Interviewer: The binder covers a largely helical surface, mixing charged and hydrophobic side chains, on a Ref family recombination enhancement nuclease from Spongiibacteraceae.

The target sequence is: MTLVGRAPTREERLWMDRMVQVGCIVCRLYKKVYTPAEVHHLEGKVKPNAHLLTLPLCPCHHRLPGKAWVSRADGKKVFEAEFMPELDLLEITQALVEEMVLRGYLV

The starting nanobody, numbered sequentially rather than by an antibody scheme, is: QVQLVESGGGLVQAGGSLRLSCAASGITFSSYSMAWYRQDPGKQRALVARIFRNGYILYDDSVKGRFTISRDNAKNTVHLQMNSLKPEDTAVYYCNAQNRRRGLNYWGQGTQVTVSS

Co-folded model of the target and the binder:
Amino acid sequence: MTLVGRAPTREERLWMDRMVQVGCIVCRLYKKVYTPAEVHHLEGKVKPNAHLLTLPLCPCHHRLPGKAWVSRADGKKVFEAEFMPELDLLEITQALVEEMVLRGYLV
Amino acid sequence: QVQLVESGGGLVQAGGSLRLSCAASGITFSSYSMAWYRQDPGKQRALVARIFRNGYILYDDSVKGRFTISRDNAKNTVHLQMNSLKPEDTAVYYCNAQNRRRGLNYWGQGTQVTVSS
């Protein structure tokens, strides 16, 4: 039997939909620009809280290894050395989503 | 018990400067993000600036280039240097300490900033 991650709950889908509207968190913090994001799971999809441990990353910072940039595809340690710990990026993303919801910028 | 004590507010002419300070006790300060919020009468508190545990900083657009948030983990303090003050900066300013992972959120008593034209 191969273990697979469960489908997200309603709350988890709302979180993931909102956080990707922030755009790539690396582009926002380090380049000060908006870039469309996709979902990056910090701890894979199997753990009970996996869908809450997610970051918005553009394809370049998430899955496309680069010659002139650092991608999460280059490995967690390399990525965190270039930017910051993923849990710190998560904390910042959570704060941004909360503020944007309060101001009516996200649905 | 947790205490956040603001100081440094007051009356200042437009174009002037103030430095707000917040002294924290009863928390492991380095584990908290620290922020300054403002509150206008009849409105909800609004974020002015936040400094995260790792040193990254977010500013409201209206204060970028004029205000600087900083923290001193050795002294358990956070500061807001407010330069080029405008009458619209008049508000009560609150210190905030947040540990999102533990669901903890604390507020100071507030300090009045009044900018006269």

Designer: Every structure and outcome here is a computational prediction, with no assay behind it. Each mutant is built from and compared with the template, the best design so far.

Interviewer: Binder Y56, in CDR2, rests against target I92. What does Y56→E do?

Designer: It underperforms in silico, and the binder cannot be placed reliably. A charged carboxylate probably suits that hydrophobic spot poorly.

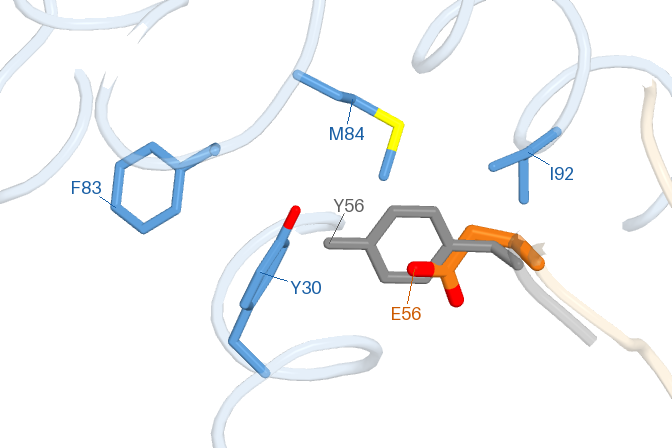
Y56→E near target Y30, F83, M84 and I92, with the old side chain gray, the new one orange and target residues blue. Only one of the repeated predictions is pictured each time, with dashes for its possible hydrogen bonds; a bond that most other predictions lack is treated as absent in the text.

Interviewer: In CDR3, binder Q98 only grazes target E98. What about Q98→R?

Designer: This mutant outperforms the start in silico and becomes the template. The longer, positive arginine forms a salt bridge with target E98, which likely explains the gain.

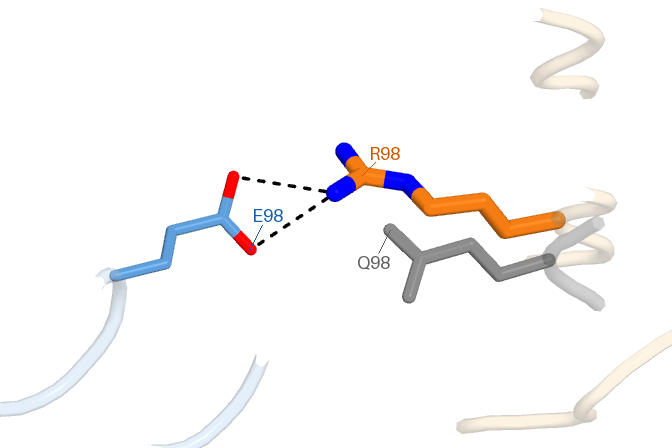
Q98→R beside target E98.

Interviewer: And N54→D with R100→K? In CDR2, N54 brushes target M84, D88 and I92. In CDR3, R100 lies against target Q94 and A95 and pairs with E98.

Designer: In silico it underperforms badly, leaving the binding position uncertain. Aspartate may repel target D88, but neither swap is isolated.

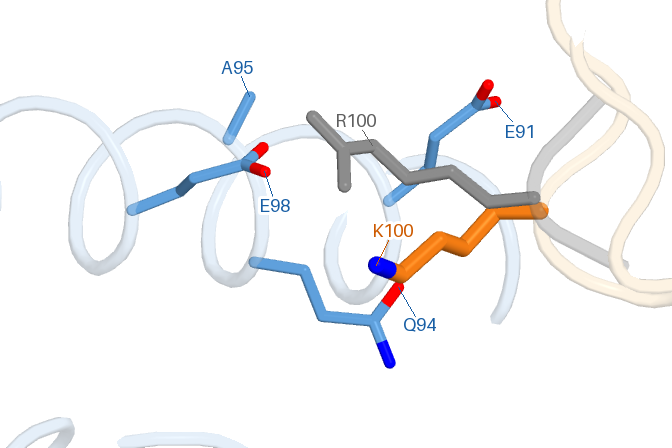
R100→K near target E91, Q94, A95 and E98.

Interviewer: Binder Y56 now contacts target L29 as well as I92. How does Y56→G fare?

Designer: It underperforms heavily in silico, with no dependable complex. Glycine presumably leaves those hydrophobic residues uncovered and loosens the loop.

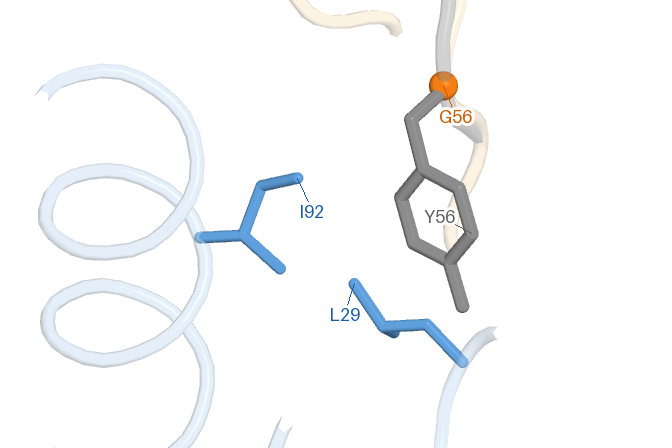
Y56→G, overlaid on the template's pose, near target L29 and I92.

Interviewer: Suppose Y56→L, at that same patch, accompanies R100→E, at the arginine bridging to target E98?

Designer: The pair underperforms by a wide margin in silico, and its placement is unresolved. Glutamate probably repels the acidic helix, though leucine may also be a poor substitute for the ring.

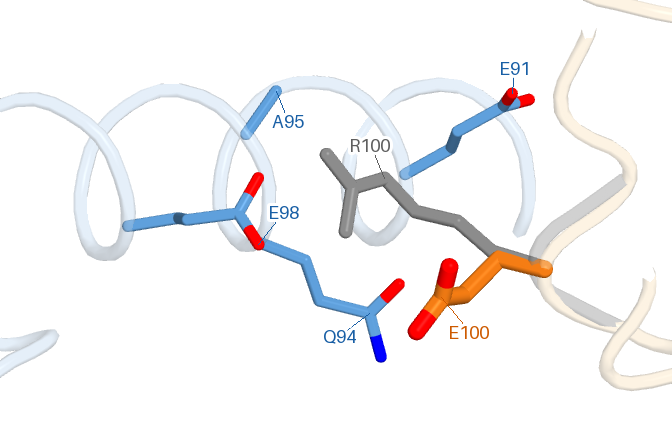
R100→E, overlaid on the template's pose, near target E91, Q94, A95 and E98.

Interviewer: What about R100→S alone, given that arginine's contacts with target Q94, A95 and E98?

Designer: That underperforms in silico. Serine only skims target E91 and Q94, apparently too short to replace the packing and unable to form the salt bridge.

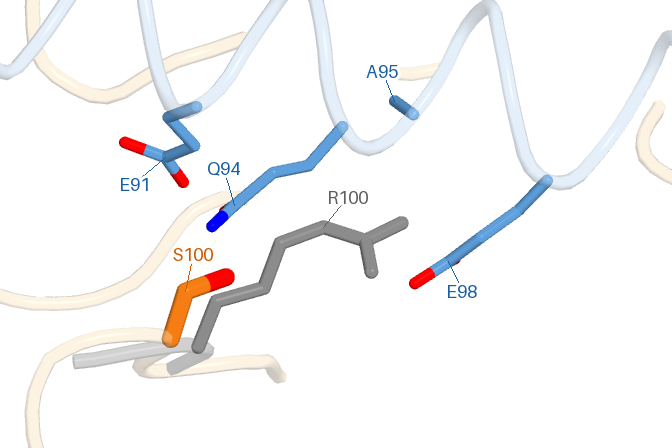
R100→S near target E91, Q94, A95 and E98.

Interviewer: Neither S31 in CDR1 nor N105 in CDR3 touches the target consistently. What comes of S31→D with N105→H?

Designer: The mutant outperforms the template in silico, so both swaps carry forward. H105 hydrogen-bonds to target E98, while D31 finds no steady partner, suggesting without proving that histidine matters more. Elsewhere, framework Y37 meets target E99, and binder R98 meets target A95. Binder R100 leaves target Q94, A95 and E98 for E91.

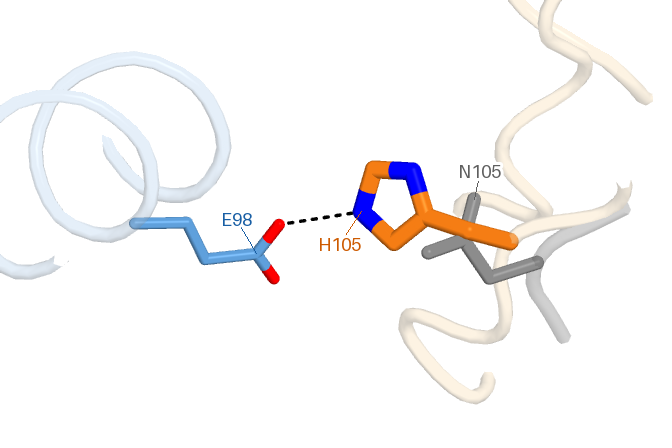
N105→H beside target E98, with the earlier binder overlaid on the new pose.

Interviewer: So binder R98 holds target A95 and E98, and binder R100 leans on target E91. What if we combine R98→H and R100→T?

Designer: Together they underperform severely in silico, with no trustworthy pose. Both replacements are shorter and largely uncharged, so they probably lose reach and attraction to the acidic helix.

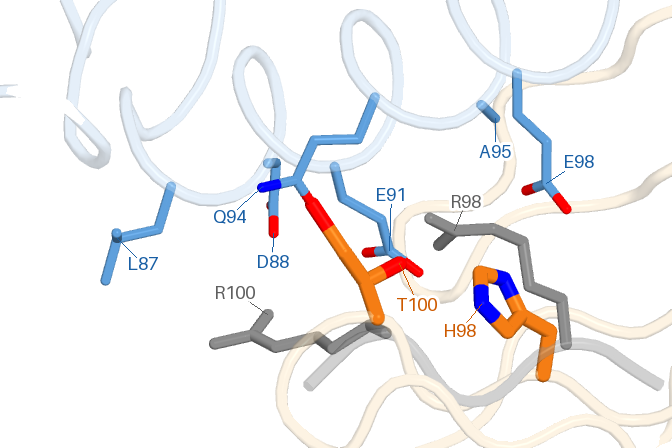
R98→H and R100→T near target L87, D88, E91, Q94, A95 and E98.

Interviewer: In CDR2, F52 sits against target E91, I92 and A95. How about F52→L with R98→K, at the bridge to target E98?

Designer: Though conservative, these swaps greatly underperform in silico, and no clear binding mode emerges. The ring's shape, arginine's broad charged tip, or both may matter.

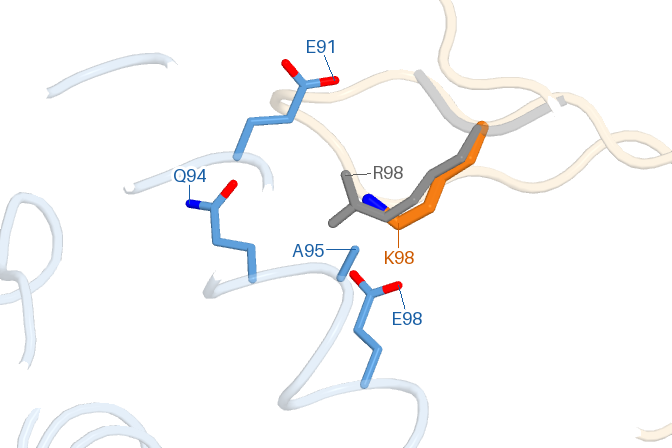
R98→K, overlaid on the template's pose, near target E91, Q94, A95 and E98.

Interviewer: And R100→W with L104→I, both in CDR3? The arginine touches target E91, while the leucine has no stable target contact.

Designer: This pair outperforms in silico and becomes the template. W100 covers target L87 and E91, I104 still lacks a steady partner, and binder Y56 gains a hydrogen bond to target K32. Broader packing by tryptophan is the plausible cause, although the swaps come together.

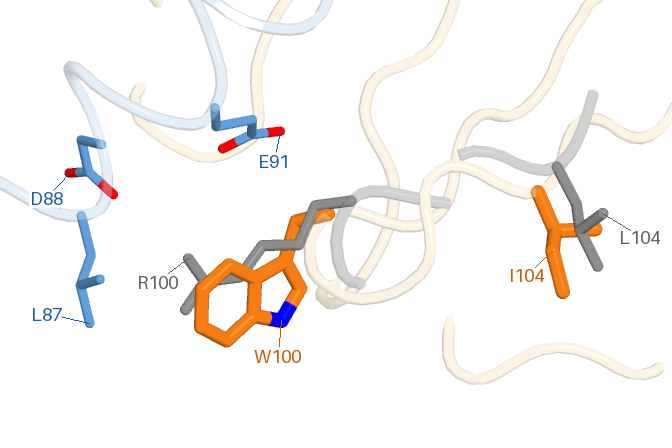
R100→W and L104→I with target L87, D88 and E91.

Interviewer: In CDR2, R53 forms salt bridges with target D88 and E91, while Y56 engages target L29, I92 and K32. What do R53→H and Y56→M do?

Designer: They underperform sharply in silico. H53 hydrogen-bonds to the same acids, and binder N54 gains a hydrogen bond to target D88, but M56 keeps only target I92. The new bonds seemingly cannot make up for the lost charge pairing and tyrosine contacts.

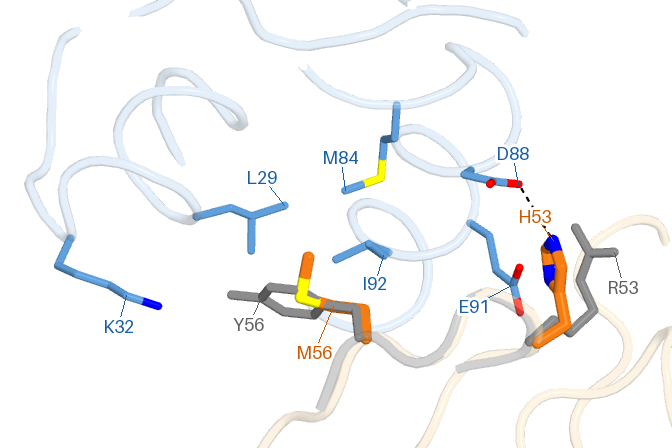
R53→H and Y56→M near target L29, K32, M84, D88, E91 and I92.

Interviewer: Take F52→N with R98→N, replacing the ring on target E91, I92 and A95 and the arginine on target A95 and E98.

Designer: In silico, that mutant underperforms drastically and has no convincing placement. Small, neutral asparagines probably supply neither the packing nor the charge.

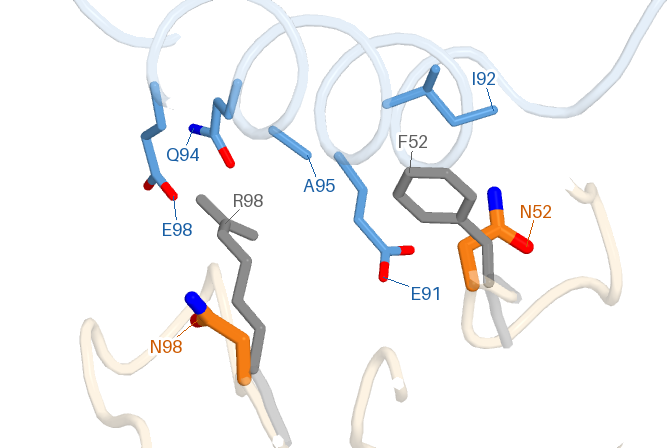
F52→N and R98→N, overlaid on the template's pose, near target E91, I92, Q94, A95 and E98.

Interviewer: Binder N54 now nestles against target D88. What about N54→H with F52→K, at that same ring?

Designer: They underperform by far in silico, and the contacts are uncertain. Lysine may put charge against the nonpolar target I92 and A95, and histidine may crowd its site.

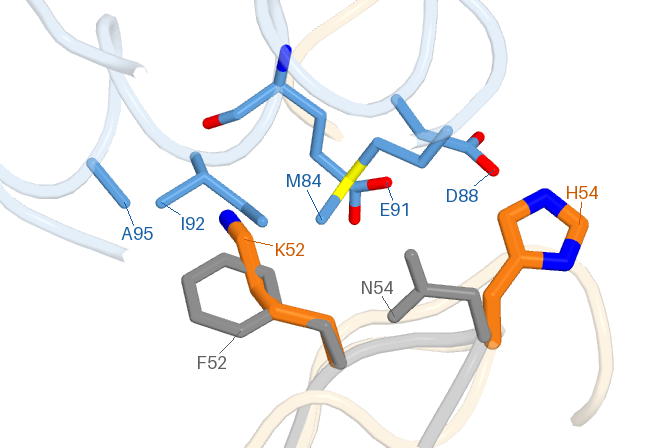
F52→K and N54→H, overlaid on the template's pose, near target M84, D88, E91, I92 and A95.

Interviewer: And N54→Y alone, at that contact with target D88?

Designer: It strongly underperforms in silico. Tyrosine presses against target M84, D88 and I92, while binder Y56 loses its hydrogen bond to target K32. The bulk may disturb the loop's fit, so more contact need not help.

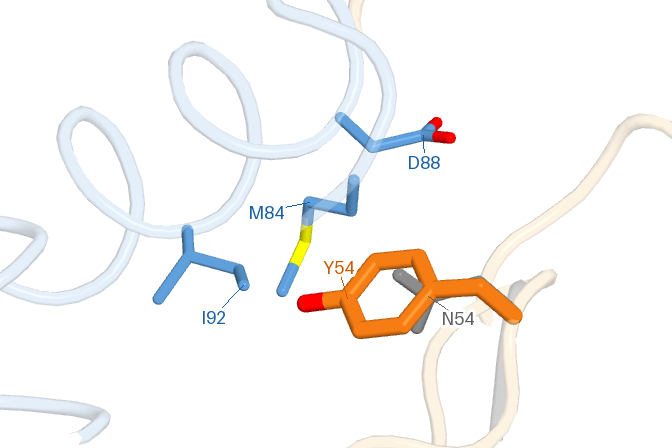
N54→Y near target M84, D88 and I92.

Interviewer: What happens with F52→Y and R53→Y? The originals cover target E91, I92 and A95 and bridge to target D88 and E91.

Designer: The mutant underperforms badly in silico, without a reliable docking position. Lost positive charge, a buried hydroxyl at position 52, or both could be responsible.

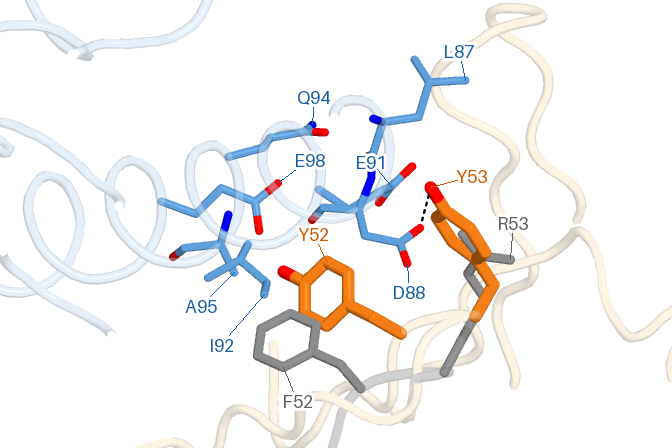
F52→Y and R53→Y near target residues including D88, E91, I92 and A95.

Interviewer: In CDR2, R50 lightly contacts target A95 and E99, and binder H105 hydrogen-bonds to target E98. How do R50→M and H105→K fare?

Designer: They roughly match the template in silico and are not kept. M50 grazes target A95, and K105 has no steady contact. Binder Y37 loses target E99 and binder Y56 loses target K32. Meanwhile, binder W100 gains target Q94 and A95, and binder R101 gains target L87, which may balance the losses.

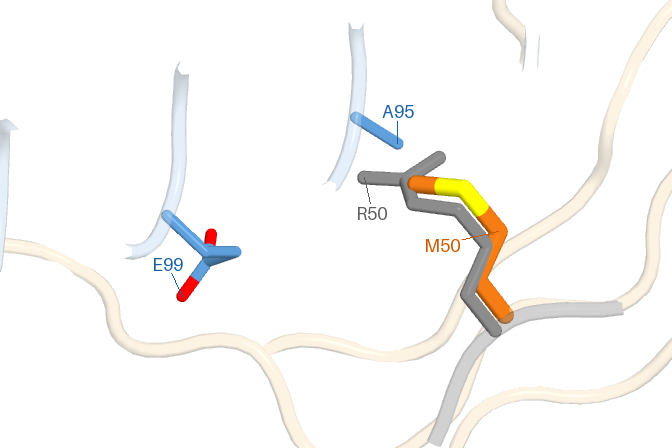
R50→M near target A95 and E99.

Interviewer: What about R50→V, at that same light contact, with R98→L, at the arginine on target A95 and E98?

Designer: This combination underperforms severely in silico, with its pose in doubt. The missing salt bridge is the likelier cause, though valine could contribute.

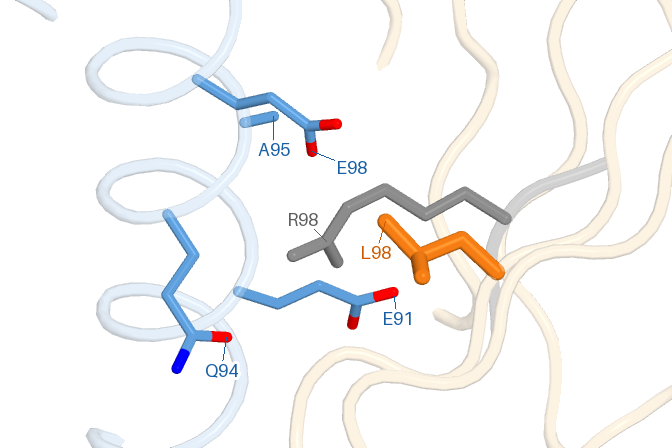
R98→L near target E91, Q94, A95 and E98.

Interviewer: Which design is best overall?

Designer: The one carrying S31→D, Q98→R, R100→W, L104→I and N105→H. It far outperforms the start in silico, and its interface is predicted with confidence.

Its sequence is: QVQLVESGGGLVQAGGSLRLSCAASGITFSDYSMAWYRQDPGKQRALVARIFRNGYILYDDSVKGRFTISRDNAKNTVHLQMNSLKPEDTAVYYCNARNWRRGIHYWGQGTQVTVSS

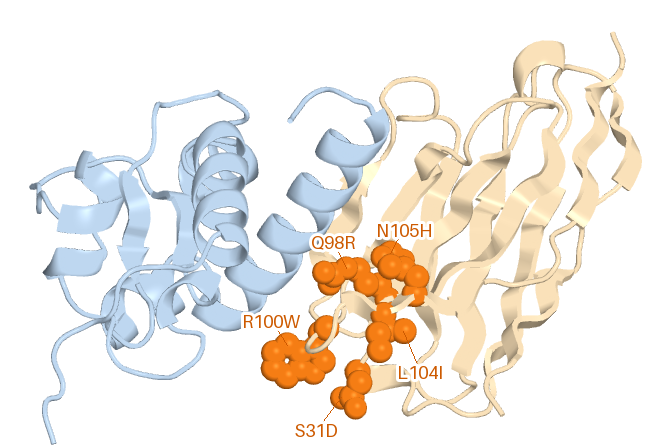
The whole final complex, with the target pale blue, the binder pale orange and side chains that differ from the start as orange spheres.

Interviewer: What does this target want from a binder?

Designer: The predictions favor arginines facing its acids: binder R53 at target D88 and E91, and binder R98 at target E98. They also favor aromatic rings on its hydrophobic patches: F52 over target I92 and A95, Y56 over target L29 and I92 with a bond to K32, and probably W100 over target L87. F52 and R53 change only in double mutants, so their individual roles are inferred.

The binder's framework contributes too, with Y37 and L47 on target E99, L58 on target L96, and D60 paired with target R103. Binder H105 adds a hydrogen bond but appears replaceable.

The predictions favor keeping binder position 54 compact and neutral. They argue against removing the rings at 52 and 56, replacing the arginines at 53 and 98, or putting a small or acidic side chain at 100.